Researcher: The site on this purine nucleoside phosphorylase from Idiomarina poses a mixed chemical problem. A helix exposes proline, alanine and leucine among arginines, and the neighbouring loops carry histidines, acids and tryptophans. A binder has to cover the nonpolar surface while accommodating the polar groups around it. Ours is a minibinder of 79 residues.

Target sequence: MNVSSQHDGIIVPDWELPPNVHAAVTARAFGNLAVHVGDDPAAVLLRRRQLQRSLKLPAAITWLQQQHTNRVLRWPFKSAVGDAAYSDRPQSVCAVLTADCLPILCCSDDGKEIAAVHAGWRGLADGVLQNALASFKTPAANIRIWIGPSIGASAFEVGDDVRDAFVARHSSNAEYFLFHSGKWLADLASIAAAECLRAGVKNITKSDECTVGNNTNWYSWRKEKAAARFASIIWRN

Starting binder: DDDEDDDGEDADIDFSTEEGQEQYREKIARQAKRIVRVFLAEVDDPNDPEHQRELAGYLGQHLEESRVRFERLVRRARQ

In silico complex, binder last:
Amino acid sequence: MNVSSQHDGIIVPDWELPPNVHAAVTARAFGNLAVHVGDDPAAVLLRRRQLQRSLKLPAAITWLQQQHTNRVLRWPFKSAVGDAAYSDRPQSVCAVLTADCLPILCCSDDGKEIAAVHAGWRGLADGVLQNALASFKTPAANIRIWIGPSIGASAFEVGDDVRDAFVARHSSNAEYFLFHSGKWLADLASIAAAECLRAGVKNITKSDECTVGNNTNWYSWRKEKAAARFASIIWRN
Amino acid sequence: DDDEDDDGEDADIDFSTEEGQEQYREKIARQAKRIVRVFLAEVDDPNDPEHQRELAGYLGQHLEESRVRFERLVRRARQ
Repeated sequence: MNVSSQHDGIIVPDWELPPNVHAAVTARAFGNLAVHVGDDPAAVLLRRRQLQRSLKLPAAITWLQQQHTNRVLRWPFKSAVGDAAYSDRPQSVCAVLTADCLPILCCSDDGKEIAAVHAGWRGLADGVLQNALASFKTPAANIRIWIGPSIGASAFEVGDDVRDAFVARHSSNAEYFLFHSGKWLADLASIAAAECLRAGVKNITKSDECTVGNNTNWYSWRKEKAAARFASIIWRN
Repeated sequence: DDDEDDDGEDADIDFSTEEGQEQYREKIARQAKRIVRVFLAEVDDPNDPEHQRELAGYLGQHLEESRVRFERLVRRARQ
């Protein structure tokens, strides 16, 4: 991902996509896109409008009301309460907002199915990524995944409860936790990648960007205690 | 933790009381009025049906997001 040349704050992931499928990520420079985080809702509205116009999206984004669940919504959806969106429709858009949690974009190799997933540790442990992959009609071997900027292992200090939740889900997840000063450093992106591999996904790309370590470019809840969010967006024609 | 459960924006509101719940509703109404004003200043022709549909969409999303948040905060206050 090349963020150094994006003065308007919209970045194209370094990720190969079918010709009719597109992706974008907003950096800190674009501004906050979340509501109910202490920012002016009218300013957020204008940023959301500018984003959609700049990307020439084929439909308006229906922003998710993310609550760290495992719920995947099928586009087009009326209730937006959920943590992932999936579409098999032309001219559709899926988007998530994050600041440390994993933003995961998914696309079938034939370009007919897309998804965007918000996965913090609770949602991931509860199966939100598994549910998003299960929404695809395409076999997992023909799905490609991009894992965007998120809290990195060097910064994601968690307690035993988080580790126990992932080990209970699959015992091999223990390898993604490093004991550190009475707690654990968790590699959440690698846990997600391992889950995709177990599901049969072969094409997995990680941005390897830490939101804490590169807080100049990415909002981080852990570092800032402010709930501003950046967007990860996938759409198809 | 990265759960995004921080309710700091509305931490000074007591959602267990009728007074607190009304305080929140008044805030949402003020925000809706501001959204209308800001949007109409942004577009070239506020009477264009496409812009009117766009504004209705933004207002609908604001009200629905606020309703869902209200129900969550009231439920949390009763625990």

How do they meet?

Modeller: All structures and binding outcomes here are computed predictions, not measurements. The binder's first helix lays Q31, I35, V38, F39 and E42 along the target helix that carries P41, A42, L45, L46 and R49. Its second helix reaches target R48 and R49 and the loop residues H36, W63, Q65 and V81. Its acidic N-terminal tail runs past target H68, W121 and R122. Each trial is compared with the parent, meaning the best design so far.

Researcher: The first trial makes E64→Q and S66→N in the second helix. E64 only grazes target Q65, as S66 does target H36. What happens?

Modeller: The design ranks about the same, so the parent stays. Binder Q64 has no steady contact, and N66 still just brushes target H36. Both amides probably sit too far toward the edge to matter.

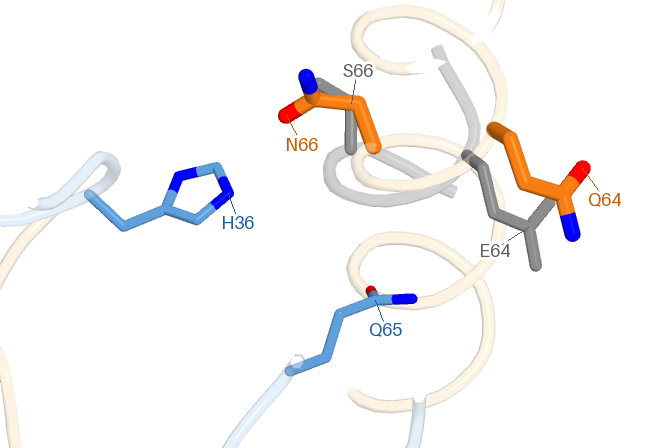
Binder swaps E64→Q and S66→N near target H36 and Q65, with old side chains in gray, new ones in orange and target residues in blue. These views use one predicted model apiece and draw its polar contacts as dashes; the text goes by what most predictions agree on, which may be fewer bonds.

Researcher: What about V68→I? That second-helix valine rests against target Q65 and V81.

Modeller: The swap is predicted to be harmless, but it is not kept. Isoleucine touches the same residues, so its extra carbon seems to find little new surface. Binder E9 and S66 gain hydrogen bonds to target H36 without an evident benefit.

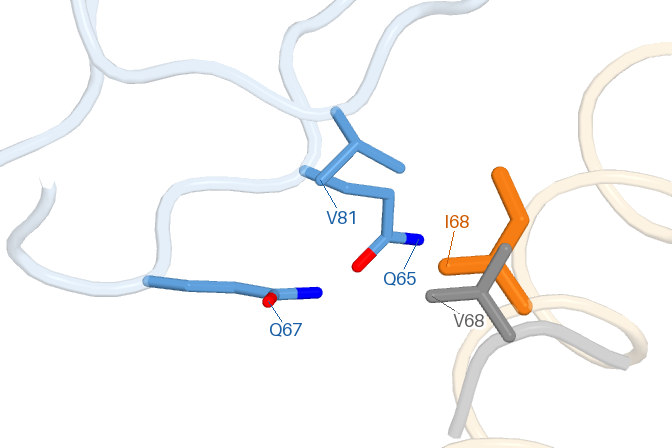
Binder swap V68→I with target Q65, Q67 and V81.

Researcher: Next come D1→E in the tail and E71→R in the second helix. D1 hydrogen-bonds to target W121, while E71 has no lasting contact.

Modeller: Predicted affinity is about unchanged, and the parent stands. Binder E1 skims target W221, and R71 finds no partner. Binder D2 takes over the bond to target W121 and forms a salt bridge with R122, while binder E4 meets target T98. The tail appears to trade one arrangement for a comparable one.

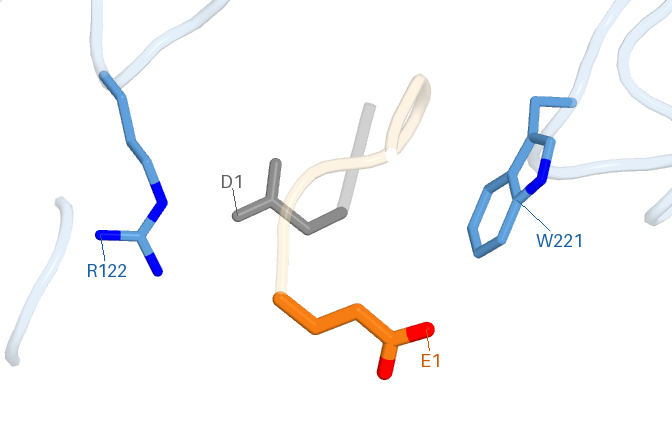
Binder swap D1→E with target R122 and W221, the old binder overlaid on the new pose.

Researcher: And D6→E in the tail with Y24→F in the first helix? D6 lightly touches target W221, and Y24 is just within reach of target H36.

Modeller: This pair ranks worse and is dropped. Binder E6 gains a salt bridge with target R229, but F24 has no steady contact, the pose shifts, and binder I35 comes off target L45. The lost nonpolar packing may outweigh the new ion pair, though neither swap can be blamed alone.

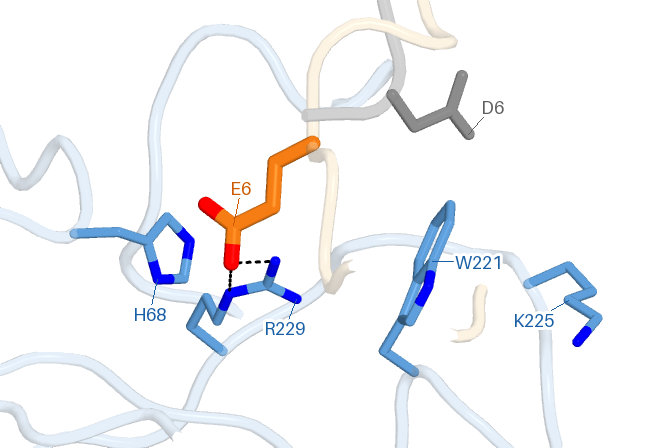
Binder swap D6→E with target H68, W221, K225 and R229.

Researcher: The next trial combines D5→N in the tail with R34→H in the first helix. D5 grazes target H68. R34 forms a salt bridge with target D40 and leans on A42.

Modeller: The design is predicted to bind better, and both swaps enter the parent. Binder H34 hydrogen-bonds to target D40 and still covers A42, while binder N5 has no steady partner. Elsewhere, binder D3 gains a hydrogen bond to target H68, and binder E9 and S66 bond to target H36, although binder E65 loses its salt bridge with target R48. A compact histidine may serve that aspartate with less loss of flexibility, or a less charged tail may settle better. The trial cannot separate these ideas.

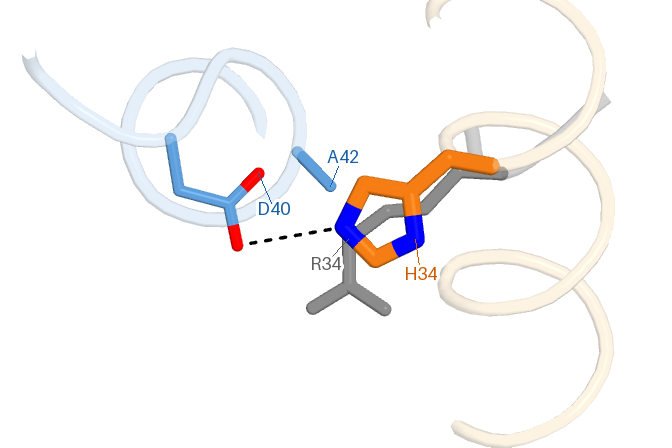
Binder swap R34→H with target D40 and A42.

Researcher: How do E4→L and E54→Y fare? In the tail, E4 brushes target H68. In the second helix, E54 lies against target R49 and pairs with its charge.

Modeller: They rank about level with the parent and are not carried forward. Binder L4 makes only glancing contact with target A99, C101 and W221. Binder Y54 covers target L45 and R49 and bonds to the R49 backbone. Binder Y58 and E65 gain hydrogen bonds but leave target R49 and V35, respectively, and binder E9 loses its bond to target H36. Gains and losses plausibly cancel.

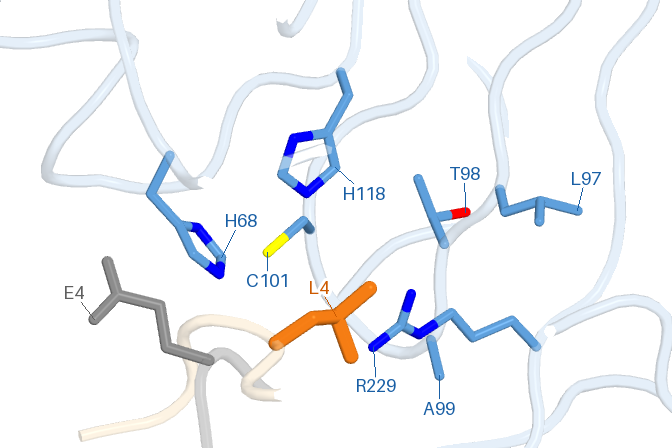
Binder swap E4→L with target H68, L97, T98, A99, C101, H118 and R229.

Researcher: Take Y58→F with R69→K, both in the second helix. Y58 sits against target L45 and R49, and R69 against target H36.

Modeller: Predicted affinity is lower, so the parent stays. Both new side chains keep those partners, but binder E9 loses its hydrogen bonds to target H36 and the V37 backbone, even as binder E65 regains its salt bridge with target R48. A looser hold on that loop could be the cost. The contacts at the swapped positions do not explain it.

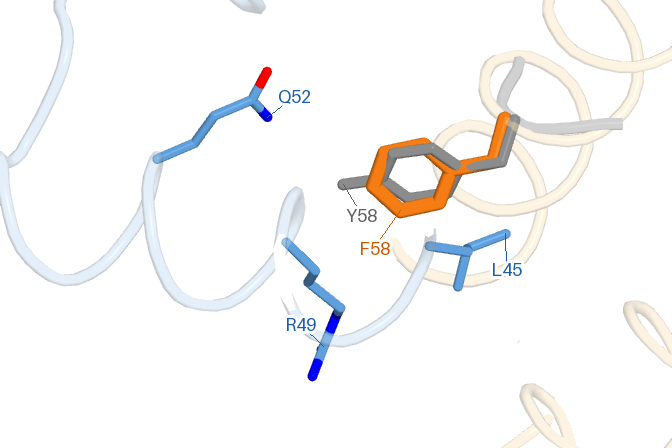
Binder swap Y58→F with target L45, R49 and Q52.

Researcher: What of E54→W and E65→H in the same helix? E54 has its salt bridge with target R49, and E65 touches target V35 and Q65.

Modeller: Affinity is expected to stay much the same, and neither is kept. Binder W54 spreads over target R48, R49 and Q52, and binder H65 adds target H36 to its neighbours. Among other shifts, binder V38 leaves target L46 and binder D3 loses a bond to target H68. The added ring contacts may merely repay what is given up, including the salt bridge.

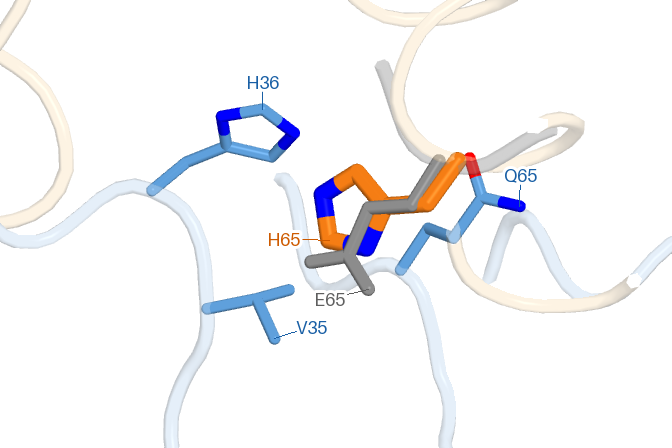
Binder swap E65→H with target V35, H36 and Q65.

Researcher: And E42→S alone? That first-helix glutamate rests on target L46.

Modeller: It is predicted to be harmless, with no gain to carry forward. Serine still touches the leucine, which suggests that this contact needs neither the length nor the charge of glutamate.

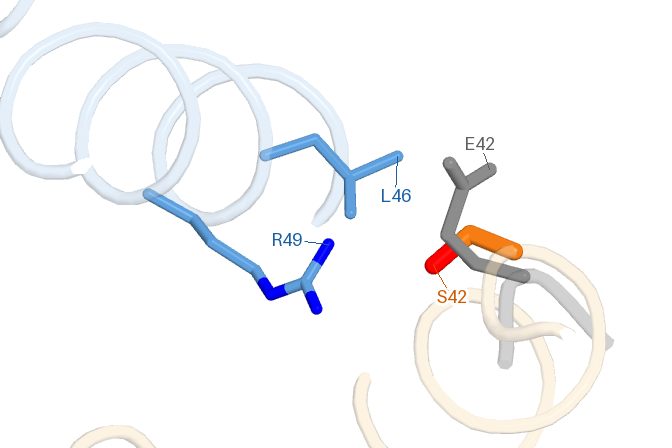
Binder swap E42→S with target L46 and R49.

Researcher: D1→E returns, now with E64→K. In this parent, D1 makes a backbone hydrogen bond to target R122, and E64 skims target Q65.

Modeller: The ranking hardly moves, and the parent is retained. Binder E1 settles against target T98, A99 and C101, hydrogen-bonds to H118 and forms a salt bridge with R229. Binder K64 has no steady contact, and E65 pairs with target R48 again. The contacts do not explain the lack of gain, though pinning down a flexible chain end may cost as much as it earns.

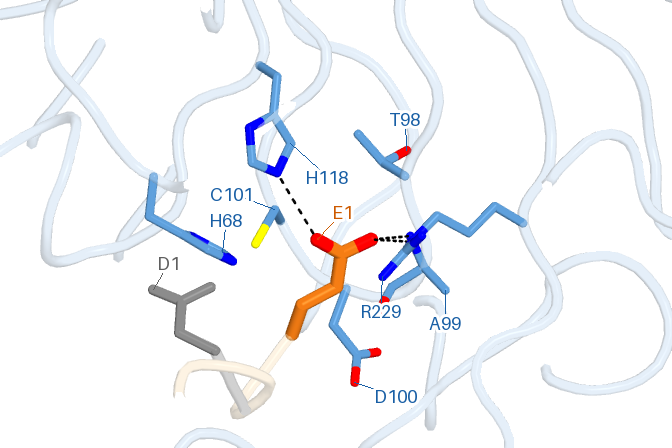
Binder swap D1→E with target H68, T98, A99, D100, C101, H118 and R229.

Researcher: What does H62→F do? The histidine is in the second helix, against target V35.

Modeller: It is expected to enhance affinity, and it joins the parent. Binder F62 reaches across target V35, H36 and P41. Binder Y58 and E65 both engage target R48, while binder E9 loses its bond to the target V37 backbone and binder V38 slips off target L46. As the only swap, it earns the credit. A larger, nonpolar ring probably suits the valine and proline, covering them without burying polar nitrogens.

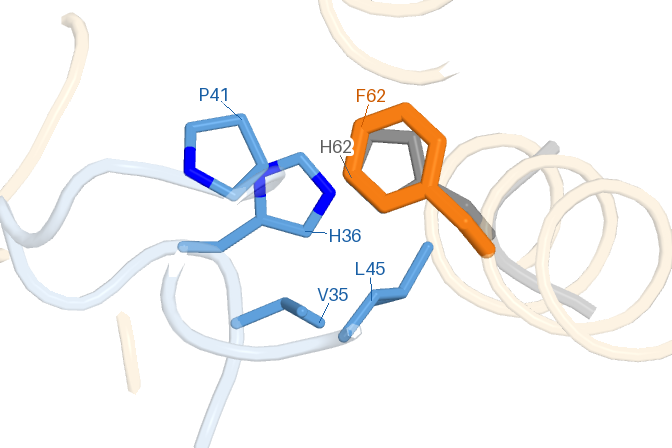
Binder swap H62→F with target V35, H36, P41 and L45.

Researcher: Now R69→K comes by itself. The arginine still lies on target H36.

Modeller: It ranks about the same and is not adopted. Lysine keeps that contact, so either long basic side chain seems to serve. Binder D3 picks up target W221, and binder Q61 loses its bond to the target W63 backbone. This points toward Y58→F, or the combination, as the trouble in the earlier pair, but the parent has changed since then.

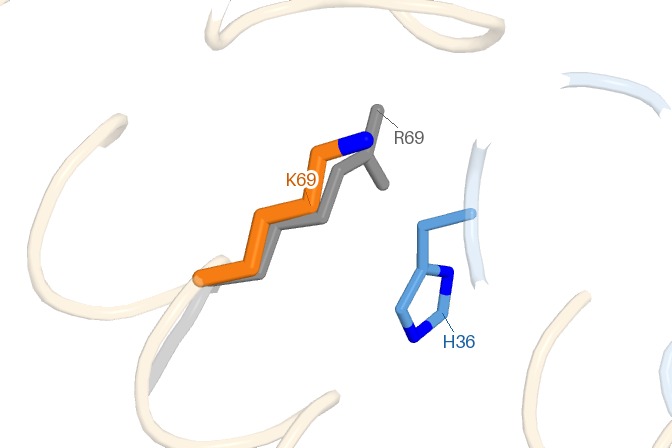
Binder swap R69→K with target H36.

Researcher: How about D2→E and E4→I in the tail? D2 grazes target H68 and W121, and E4 bonds to target H68 through its backbone.

Modeller: The design is predicted to bind about as well as the parent, which stays. Binder E2 lies on target W221 and forms a salt bridge with R222. Binder I4 only brushes target H68, and binder Q61 loses its bond to target W63. Again the tail seems to exchange partners without profit.

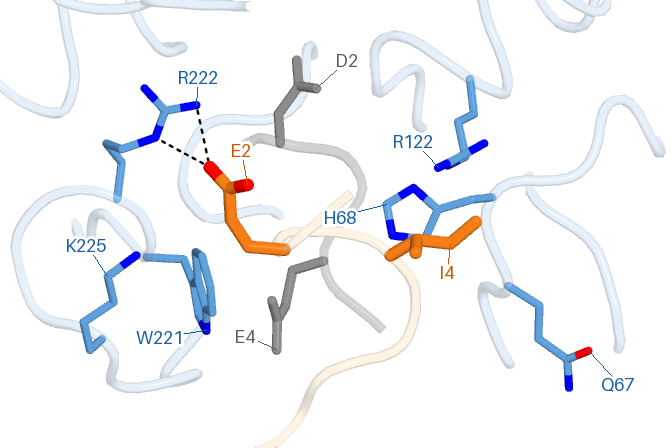
Binder swaps D2→E and E4→I with target Q67, H68, R122, W221, R222 and K225, the old binder overlaid on the new pose.

Researcher: Then there is F39→H in the first helix, with V43→M in the loop after it. F39 presses on target R49, which V43 only just reaches.

Modeller: Together they are predicted to be harmless, and neither is retained. Binder H39 bonds to the target A42 backbone and contacts L45 and L46. Binder M43 has no steady partner, and binder Q61 again loses its bond to target W63. Histidine apparently finds a different but comparable seat on the target helix.

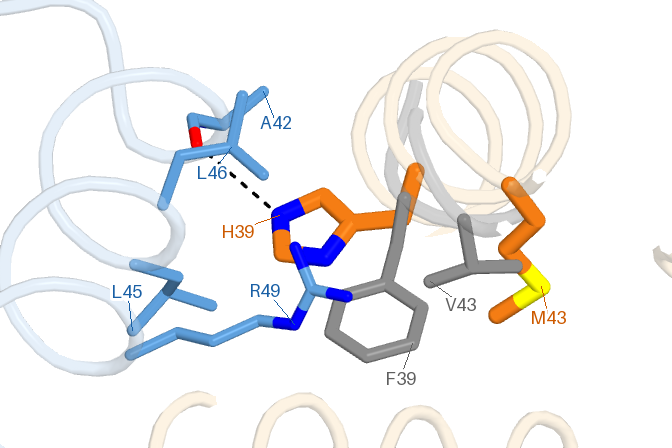
Binder swaps F39→H and V43→M with target A42, L45, L46 and R49.

Researcher: What about E54→D, shortening the acid that lies against target R49 and pairs with it?

Modeller: Predicted affinity holds about steady, so glutamate remains. Aspartate forms salt bridges with target R49 and R53 but gives up the packing against R49, and binder Q61 moves its hydrogen bond from target W63 to R48. An added surface ion pair may be worth little because water competes for both charges.

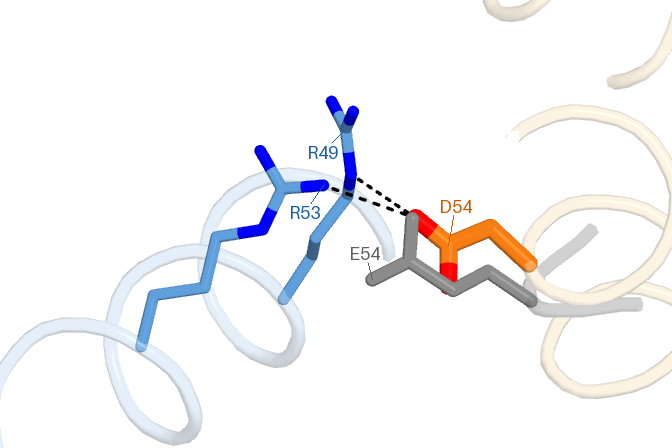
Binder swap E54→D with target R49 and R53.

Researcher: And D6→P? In this parent, that tail aspartate has no steady contact.

Modeller: It ranks alongside the parent and does not replace it. Proline finds no partner either, so the tail seems to tolerate both a stiffer backbone and the lost charge here. Neighbouring binder N5 comes to rest on target W221.

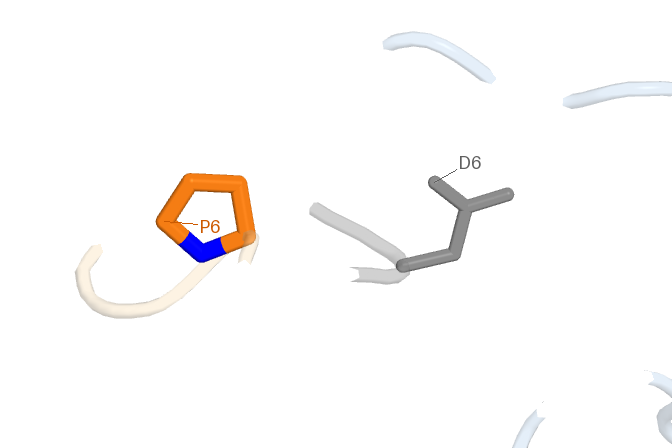
Binder swap D6→P, the old binder overlaid on the new pose, with no target residue near enough to draw.

Researcher: What does D6→N do at that same unengaged position?

Modeller: No real change in affinity is expected, and the parent stays. Binder N6 lies against target W221 and makes a backbone hydrogen bond to it, while binder E9 adds contact with target V37. These contacts may be too loosely held to add much.

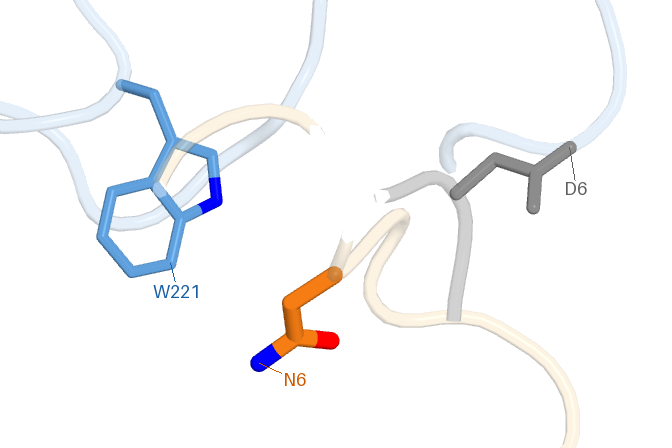
Binder swap D6→N with target W221, the old binder overlaid on the new pose.

Researcher: Which design is best overall?

Modeller: The one carrying D5→N, R34→H and H62→F. It ranks better than the start, and its interface is predicted with confidence.

Final binder: DDDENDDGEDADIDFSTEEGQEQYREKIARQAKHIVRVFLAEVDDPNDPEHQRELAGYLGQFLEESRVRFERLVRRARQ

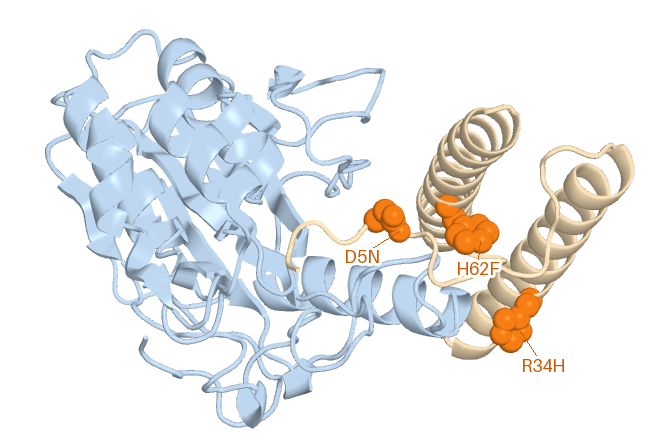
The whole final complex, with the target in pale blue, the binder in pale orange and the side chains from D5→N, R34→H and H62→F as orange spheres.

Researcher: So what does this target want from a binder?

Modeller: The predictions favor nonpolar cover over target V35, P41, A42 and L45. The clearest evidence is for phenylalanine at binder position 62, with binder I35 and V38 covering the adjoining helix. Around that core they favor polar partners: binder H34 for target D40, a swap supported only together with D5→N, and binder E9 and S66 for target H36. Binder E54, Y58 and E65 meet the target's R48 and R49, and binder Q61 and V68 reach the target loops at W63, Q65 and V81. Binder position 54 appears to accept an acid or an aromatic ring, 68 valine or isoleucine, and 69 arginine or lysine.

The combinations to avoid are D6→E with Y24→F, which shifts the pose, and Y58→F with R69→K, which costs binder E9 hydrogen bonds to the target loop. Keeping both tyrosines is prudent, although neither is tested alone. Extra salt bridges from the tail or the rim bring no predicted gain in these trials, whereas fuller nonpolar cover of the target's V35 and P41 patch does.